A tryptophan, the only one in the chain, sat among the leucines, isoleucines and valines of this site on a MobC family plasmid mobilization relaxosome protein from Eubacteriales. The design facing it was a two-helix minibinder of 63 residues.

Target (possibly one domain of the protein): MKKSTDFHVRISDDELELIDEKARQLRMTRSKYVIQSALHQKIITLDNTAIKQLTSELRKIGINVNQIAILCNMGKLQCVHIEDTKNEITKVWEELKKLRQEIKNLNEHS

Starting binder: SIEAIEEFLRQAQERVGEMGDFVGAVLNADGKQQSLDYLDEAAKKAVEALDYLELAKIELEAL

Structure prediction before any mutation:
């Protein structure tokens, strides 16, 4: 692709050194690295939040499994307890599937 | 790496699926002890899934 404009920014010497180090590690020119990073930047705040949410949900399900064991020992276990817990687990499974697909899409836009 | 994050999430998803299978198996369990054994296995899979989620988080924070 032909280049048709110049782009200039002021940066510190430390920032330039880090940029050049990252470009070298990826075997890119400085320009290619900067352009690719800027154009393909994804904010991964959602991914970090999503992992924290999944962790919280899974911990709550673990507590529910322990409660089901207590009901089982008391002879009070009902099918609805199992079915409700299975549904919560399936929801977490599906949320993980969606997160995995989002992560795969980021990898494909390298 | 992004690939490592995806792999850890894949392993977490697999363990969550196994957890669900063990919980579901209680519906067809023969007696209290088999129900408790299935629930114990489900709890173990939950812990494994949580460990993989932690690994994915650590890898993401290292980006």

The structures were computed, and every effect on binding was a judgment drawn from those models, with nothing measured.

The binder's first helix ran along the target from Asn107, past Arg100 and Trp93, to Cys79. Its second came back from Asn73, past Leu58, to Ile44. Each mutant was built on, and compared with, the best design so far, which I'll call the template. All changes were made in the binder.

Ser35→Tyr replaced a small second-helix residue that only grazed target Cys72. Predicted binding deteriorated sharply versus the template. The mutant could not be placed on the target with confidence, so there were no new contacts to read. Perhaps a phenol ring needed more room than the serine had left.

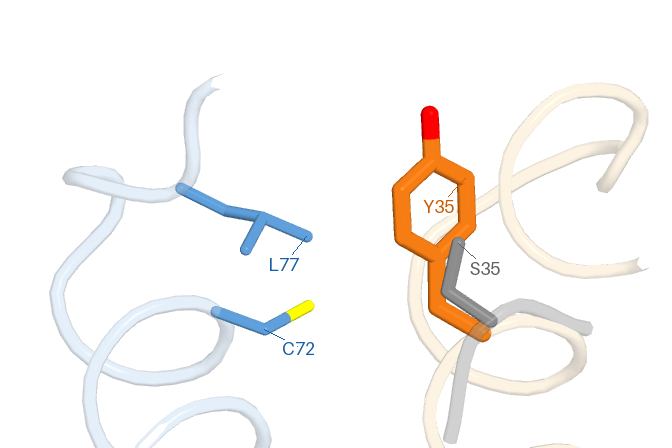
Ser35→Tyr near target Cys72 and Leu77, with the old side chain gray, the new one orange and target residues blue. Each close-up shows one of several predicted models, with close polar atoms joined by dashes; a bond that most other predictions lack is treated as absent in the text.

Lys57→Arg altered a second-helix residue in light contact with target Asn48 and Ile51. If tested, this mutant was expected to come out ahead, and it became the template. The arginine merely brushed Ile51. Its guanidinium kept the positive charge and offered more hydrogen-bond donors, but no modelled contact accounted for the gain.

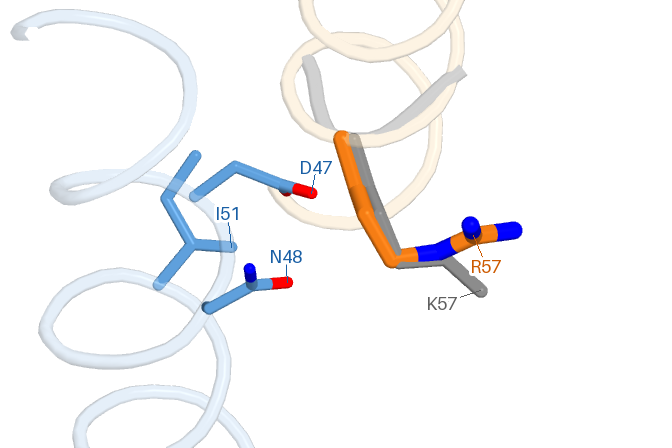
Lys57→Arg with target Asp47, Asn48 and Ile51.

Val16→Phe + Leu39→Tyr changed both helices. The valine had nestled among target Leu58, Val92, Trp93 and Leu96, and the leucine against Val65, Ile68 and Ala69. The pair was expected to weaken the complex greatly. No reliable pose emerged. Aromatic rings may have overfilled spaces already occupied by aliphatic side chains, though either change could have been responsible.

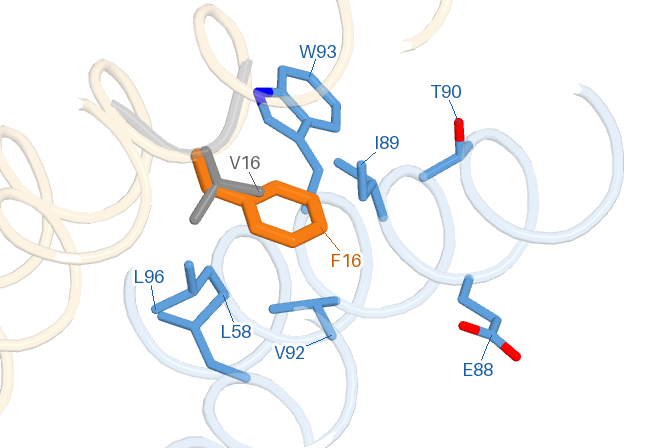
Val16→Phe laid onto the earlier design's pose, with target Leu58, Ile89, Val92, Trp93 and Leu96.

Ala56→Trp enlarged a second-helix residue that had hardly reached target Ile51. With it, the modelled binder gripped the target worse. The indole lay against Ile51 and Leu99, and binder Arg57 also settled onto Ile51. The extra contact did not pay, possibly because fitting so large a ring strained the surrounding packing.

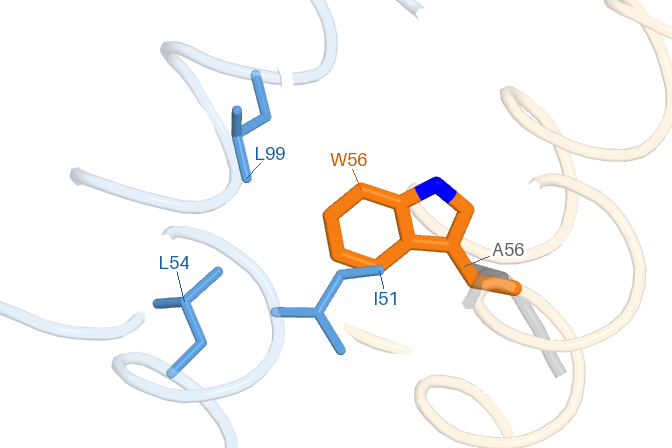
Ala56→Trp with target Ile51, Leu54 and Leu99.

Met19→Trp swapped a first-helix residue resting on target Leu58, Ile61 and Ile89. Under this change, predicted affinity moved downward. Tryptophan kept those partners and added Val65, and binder Arg57 reached target Lys52, but binder Val16 came away from Leu58. A flexible methionine can bend to fit between branched side chains, whereas the rigid indole may have displaced its neighbours.

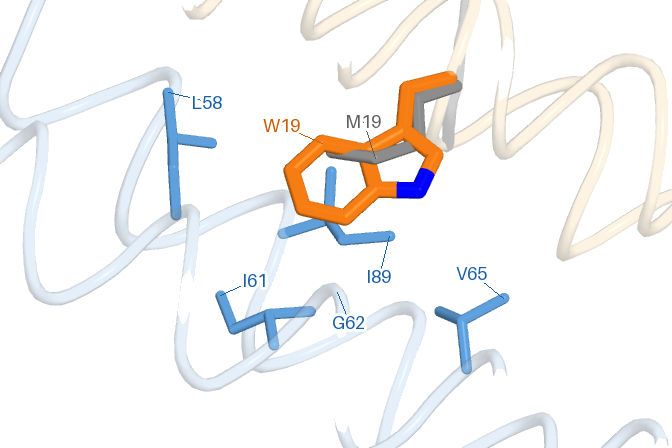
Met19→Trp with target Leu58, Ile61, Gly62, Val65 and Ile89.

Ala12→Gly + Val23→Ile both fell in the first helix. The alanine had skimmed target Leu96, and the valine lay on Thr85 and Ile89. The modelled interface afterwards was plausibly much more stable, and this mutant became the template. Glycine stayed marginal at Leu96, while isoleucine kept the valine's partners and extended to Val65 and Lys86. The added carbon may have filled a gap, or glycine may have let the helices sit closer. Neither was tried alone, so the credit belonged to the pair.

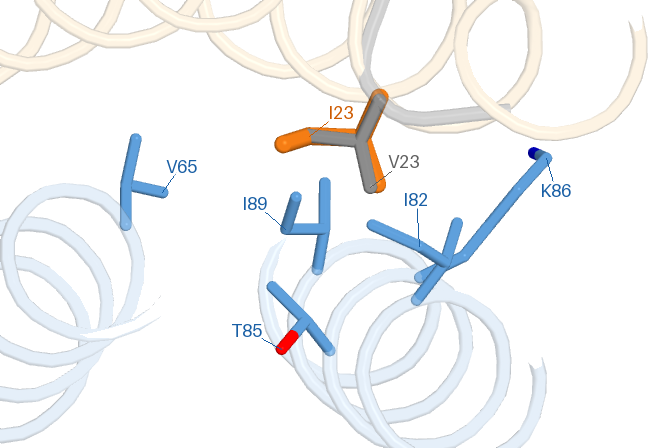
Val23→Ile with target Val65, Ile82, Thr85, Lys86 and Ile89.

Leu9→Phe + Glu61→Ala replaced a first-helix leucine lying on target Leu99 and Arg100, and a second-helix glutamate hydrogen-bonded to target Asn48. Predicted binding fell far below the template's. The ring added Ile51 and Ile103, but alanine made no lasting contact. Binder Glu6 also lost its salt bridge to Lys104, and binder Leu60 left Asn48. The ring may have wedged the helices apart, although its effect could not be separated from that of removing the glutamate.

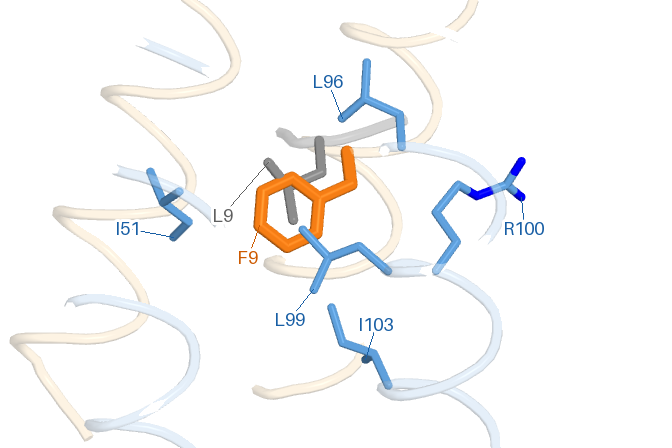
Leu9→Phe with target Ile51, Leu96, Leu99, Arg100 and Ile103.

Leu53→Met changed a second-helix residue seated on target Leu54 and Thr55. In a test, this mutant was predicted to finish far behind the template. Methionine turned to Ile51, Leu58 and Leu96 instead, while binder Met19 lost Leu58 and binder Leu39 lost Val65. Both side chains are hydrophobic, so shape was the likelier issue: the longer, unbranched one seemed to push into the core and give up the leucine's seat.

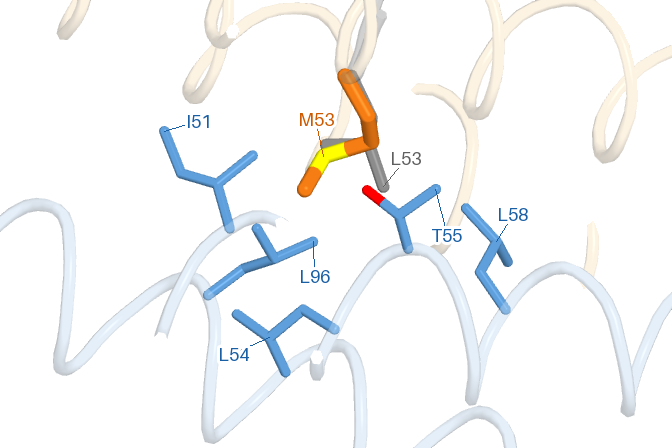
Leu53→Met with target Ile51, Leu54, Thr55, Leu58 and Leu96.

Val16→Gln + Leu60→His took the valine from the hydrophobic cluster around target Trp93, and a second-helix leucine from target Asp47 and Asn48. These changes were expected to weaken the complex severely. The model found no trustworthy arrangement. Burying an amide without hydrogen-bond partners is costly, which made glutamine a reasonable suspect, but histidine could have contributed.

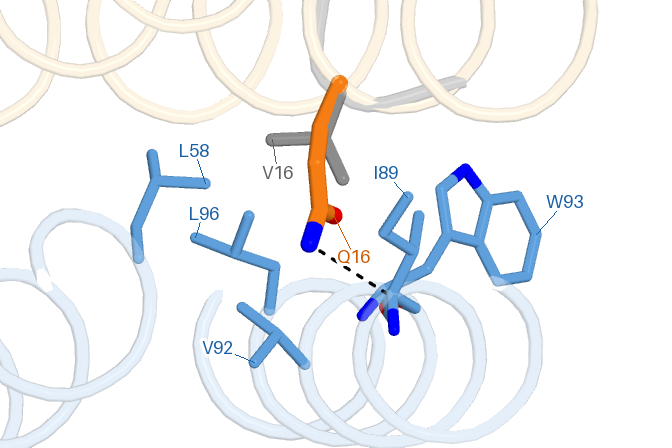
Val16→Gln with target Leu58, Ile89, Val92, Trp93 and Leu96.

Ala49→Trp + Arg57→Ala altered the second helix, where the alanine just reached target Leu58 and the arginine by then leaned on target Lys52. With both, the binder's computed grip was far worse. Tryptophan pressed into Leu54, Leu58 and Leu96, and the new alanine only grazed Asn48 and Ile51. Across the binder, Gln13 lost its backbone hydrogen bond to target Trp93, Val16 lost Leu58 and Met19 lost Ile61. That suggested the indole had crowded the first helix, though losing arginine may also have mattered.

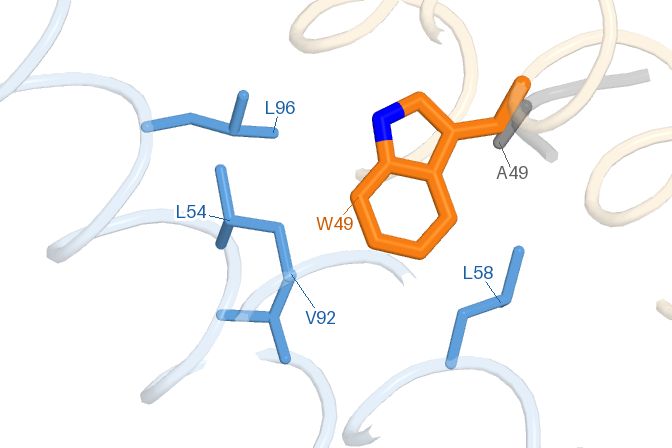
Ala49→Trp with target Leu54, Leu58, Val92 and Leu96.

Ala46→Glu lengthened another second-helix residue at the fringe of target Leu58. Predicted affinity moved upward, and this mutant became the template. Glutamate lay against Leu58 and Gly62, although binder Leu39 lost Val65 and binder Leu53 lost Leu54. A target glycine leaves room on a helix surface, which the glutamate's methylenes probably covered. Nearby target Arg59 may have made the charge welcome, but no salt bridge appeared.

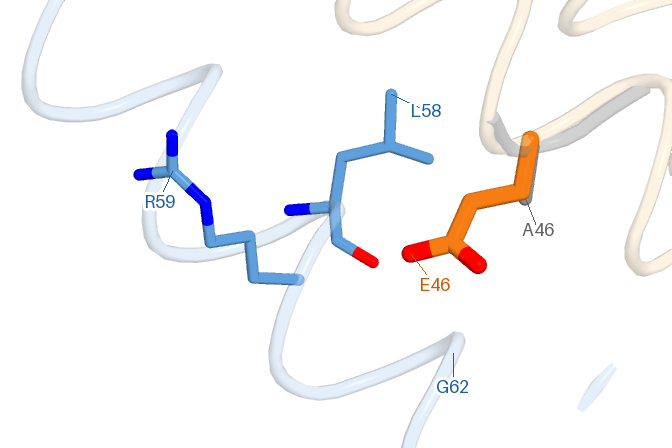
Ala46→Glu with target Leu58, Arg59 and Gly62.

Arg10→His + Glu46→Leu replaced a first-helix arginine lying on target Arg100, along with that glutamate on Leu58 and Gly62. The resulting interface was, in the model, much less stable. Histidine had no persistent partner, and leucine touched Ile61 instead. Binder Val16, Met19 and Ile23 lost target Val92, Leu58 and Thr85, respectively. Leucine may have sought burial and shifted the fit, though the histidine's share was unknown.

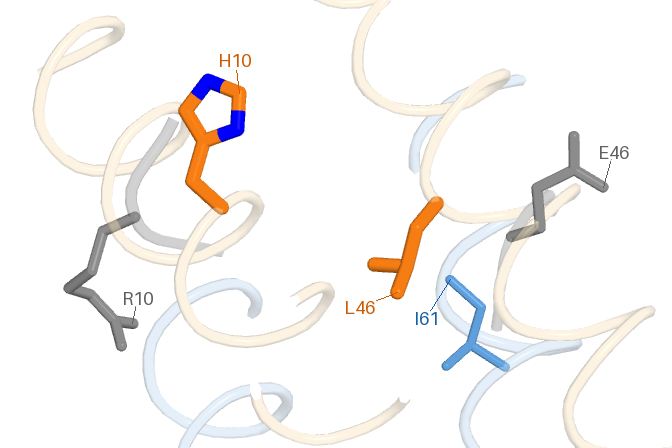
Glu46→Leu + Arg10→His, with the old binder laid onto the new pose and target Ile61 drawn.

Glu61→Tyr removed the carboxylate that hydrogen-bonded to target Asn48. Predicted binding held steady, and the template was kept. Tyrosine only brushed Asn48, so this peripheral bond was probably worth little, as is common where water competes. In hindsight, that cast more suspicion on phenylalanine in Leu9→Phe + Glu61→Ala, without isolating it.

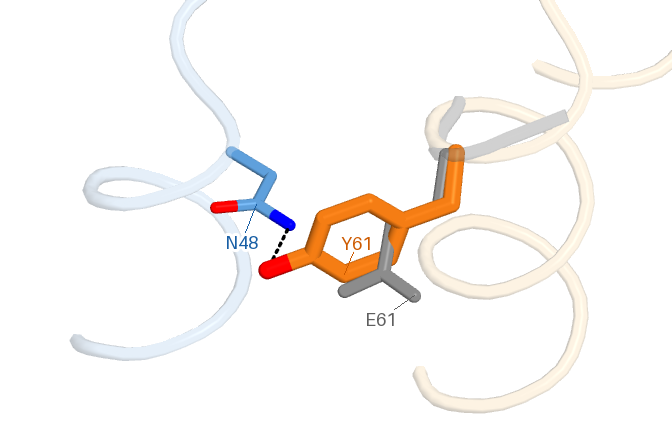
Glu61→Tyr beside target Asn48.

Leu50→Ile moved the branch point of a second-helix side chain lying on target Thr55, Leu58 and Arg59. If tested, it was expected to come out level with the template, which stayed in place. Isoleucine kept Leu58 and Arg59 but not Thr55. Binder Leu53 regained Leu54 while binder Met19 lost Leu58, so the small rearrangements may have cancelled.

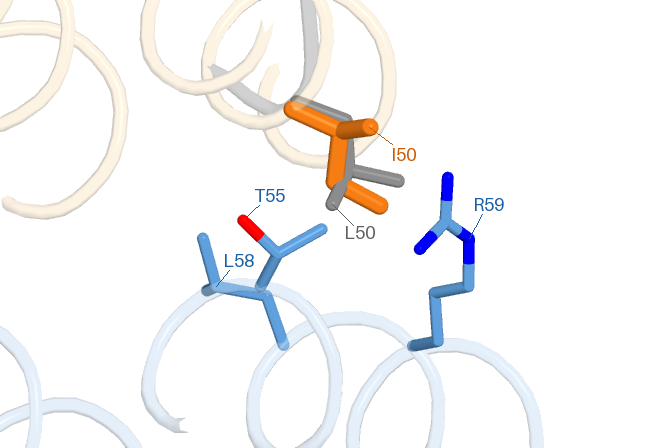
Leu50→Ile with target Thr55, Leu58 and Arg59.

Arg10→Trp + Leu50→Tyr put aromatics in place of the arginine on target Arg100 and the leucine on Thr55, Leu58 and Arg59. The pair was expected to leave the complex about as strong as before, and was not kept. Tryptophan still lay on Arg100, and tyrosine on Thr55 and Arg59. Target Leu58 exchanged binder Val16 and Met19 for Ala49 and Leu53, the latter also reaching Leu54. Both rings probably had room at the rim, where arginines make suitable neighbours for aromatics.

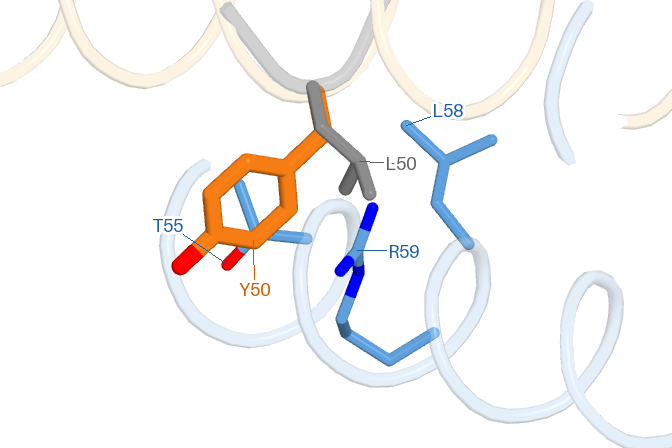
Leu50→Tyr with target Thr55, Leu58 and Arg59.

Leu50→Thr put a smaller, polar residue in the same spot by target Thr55, Leu58 and Arg59. With it, the modelled binder gripped about the same, and the template stood. Threonine held Thr55 and Leu58, and binder Glu46 hydrogen-bonded to the backbone of Arg59. Binder Leu39 and Leu53 recovered Val65 and Leu54, while Met19 lost Leu58. Position 50 seemed exposed enough to accept quite different side chains.

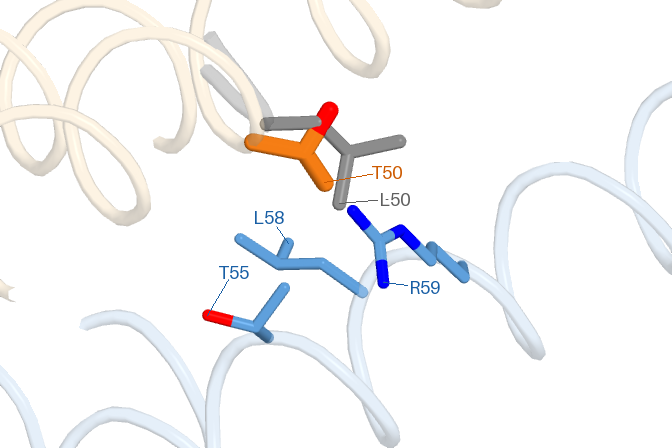
Leu50→Thr with target Thr55, Leu58 and Arg59.

Gly24→Thr + Leu63→Met changed a first-helix glycine that skimmed target Lys86 and the terminal leucine, which had no stable partner. Computed affinity did not move appreciably, so neither was carried forward. Threonine stayed marginal and methionine stayed free, which probably explained the indifference. Binder Leu53 again gained Leu54 and Met19 lost Leu58, a trade that seemed to matter little.

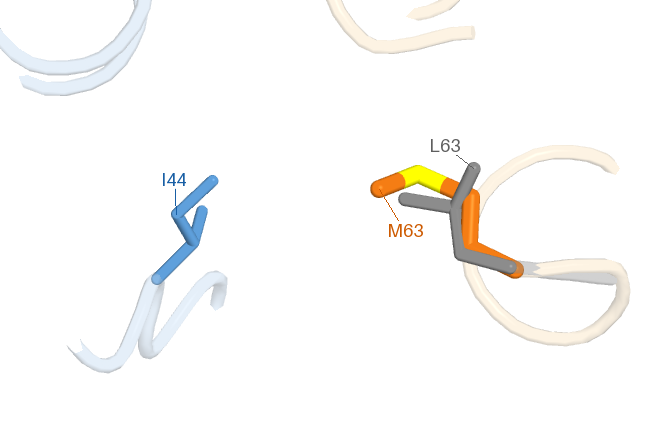
Leu63→Met near target Ile44.

Ile5→Glu + Gly12→Glu replaced first-helix residues in faint contact with target Ile103 and Leu96, respectively. The modelled interface afterwards was far less stable than the template's. No dependable pose was found. Both positions faced hydrophobic side chains, where a carboxylate could lose its water without gaining a partner. Either change, or a disturbance of the binder's own fold, could have been the cause.

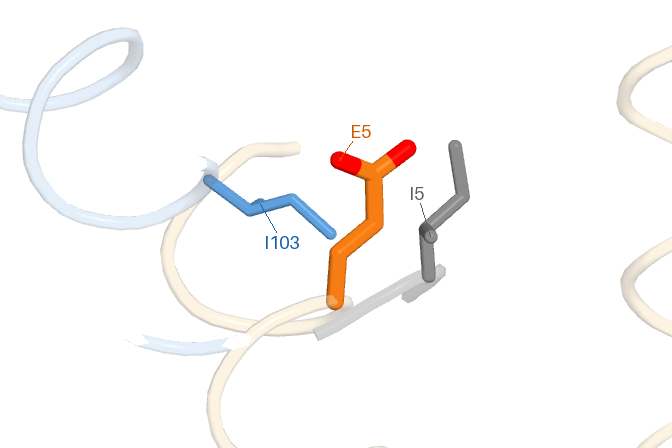
Ile5→Glu laid onto the earlier design's pose, with target Ile103.

Glu3→Lys + Glu6→Gln removed acids near the binder's N-terminus. Glu3 had rested on target Asn107, while Glu6 formed salt bridges with Arg100 and Lys104 and lay against Ile103. Predicted binding deteriorated versus the template. Lysine made no lasting contact and glutamine retained only Ile103, though binder Leu53 picked up Leu54. Losing negative charge beside a basic patch was the likely reason, with the two changes inseparable.

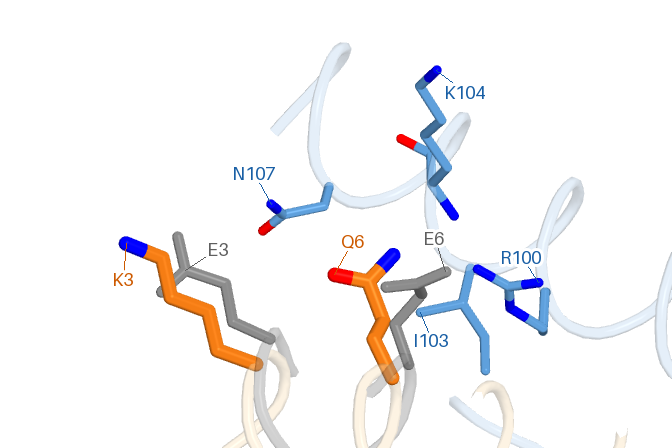
Glu6→Gln + Glu3→Lys with target Arg100, Ile103, Lys104 and Asn107.

The best design overall carried Ala12→Gly + Val23→Ile + Ala46→Glu + Lys57→Arg. It was predicted to bind far better than the starting binder, with a confidently modelled interface.

Final binder: SIEAIEEFLRQGQERVGEMGDFIGAVLNADGKQQSLDYLDEAAKKEVEALDYLELARIELEAL

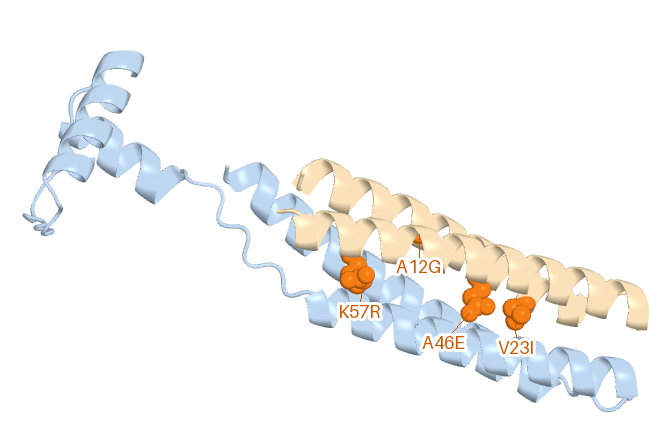
The final complex, with the target pale blue, the binder pale orange and side chains that differ from the start as orange spheres.

For this target, the predictions favored a closely fitted aliphatic core. Binder Val16 sat by target Trp93 and Leu96, Met19 by Leu58 and Ile61, and Ile23, introduced together with Gly12, by Val65 and Ile89. Binder Leu9, Leu39 and Leu53 continued that surface, and at 53 even methionine was a poor substitute.

Around the core, the models favored glutamate at binder position 46, over target Leu58 and Gly62, and arginine at 57. They also favored keeping the acidic N-terminus, with Glu6 facing target Arg100 and Lys104. Binder Gln13 and Lys32 supplied hydrogen bonds to target Arg100 and the Asn73 backbone, though neither was varied. Positions 50 and 61 were forgiving, as were 24 and 63 when changed together.

The main thing to avoid was aromatic bulk facing the core. Rings at binder positions 19, 35 and 56 each lowered predicted binding alone, and those at 9, 16, 39 and 49 did so as part of paired changes. Mutants with polar or charged residues at 5, 12 or 16 also fared badly, again in pairs. Several weaker mutants reached additional target residues, so the predictions favored filling small gaps while preserving the existing fit.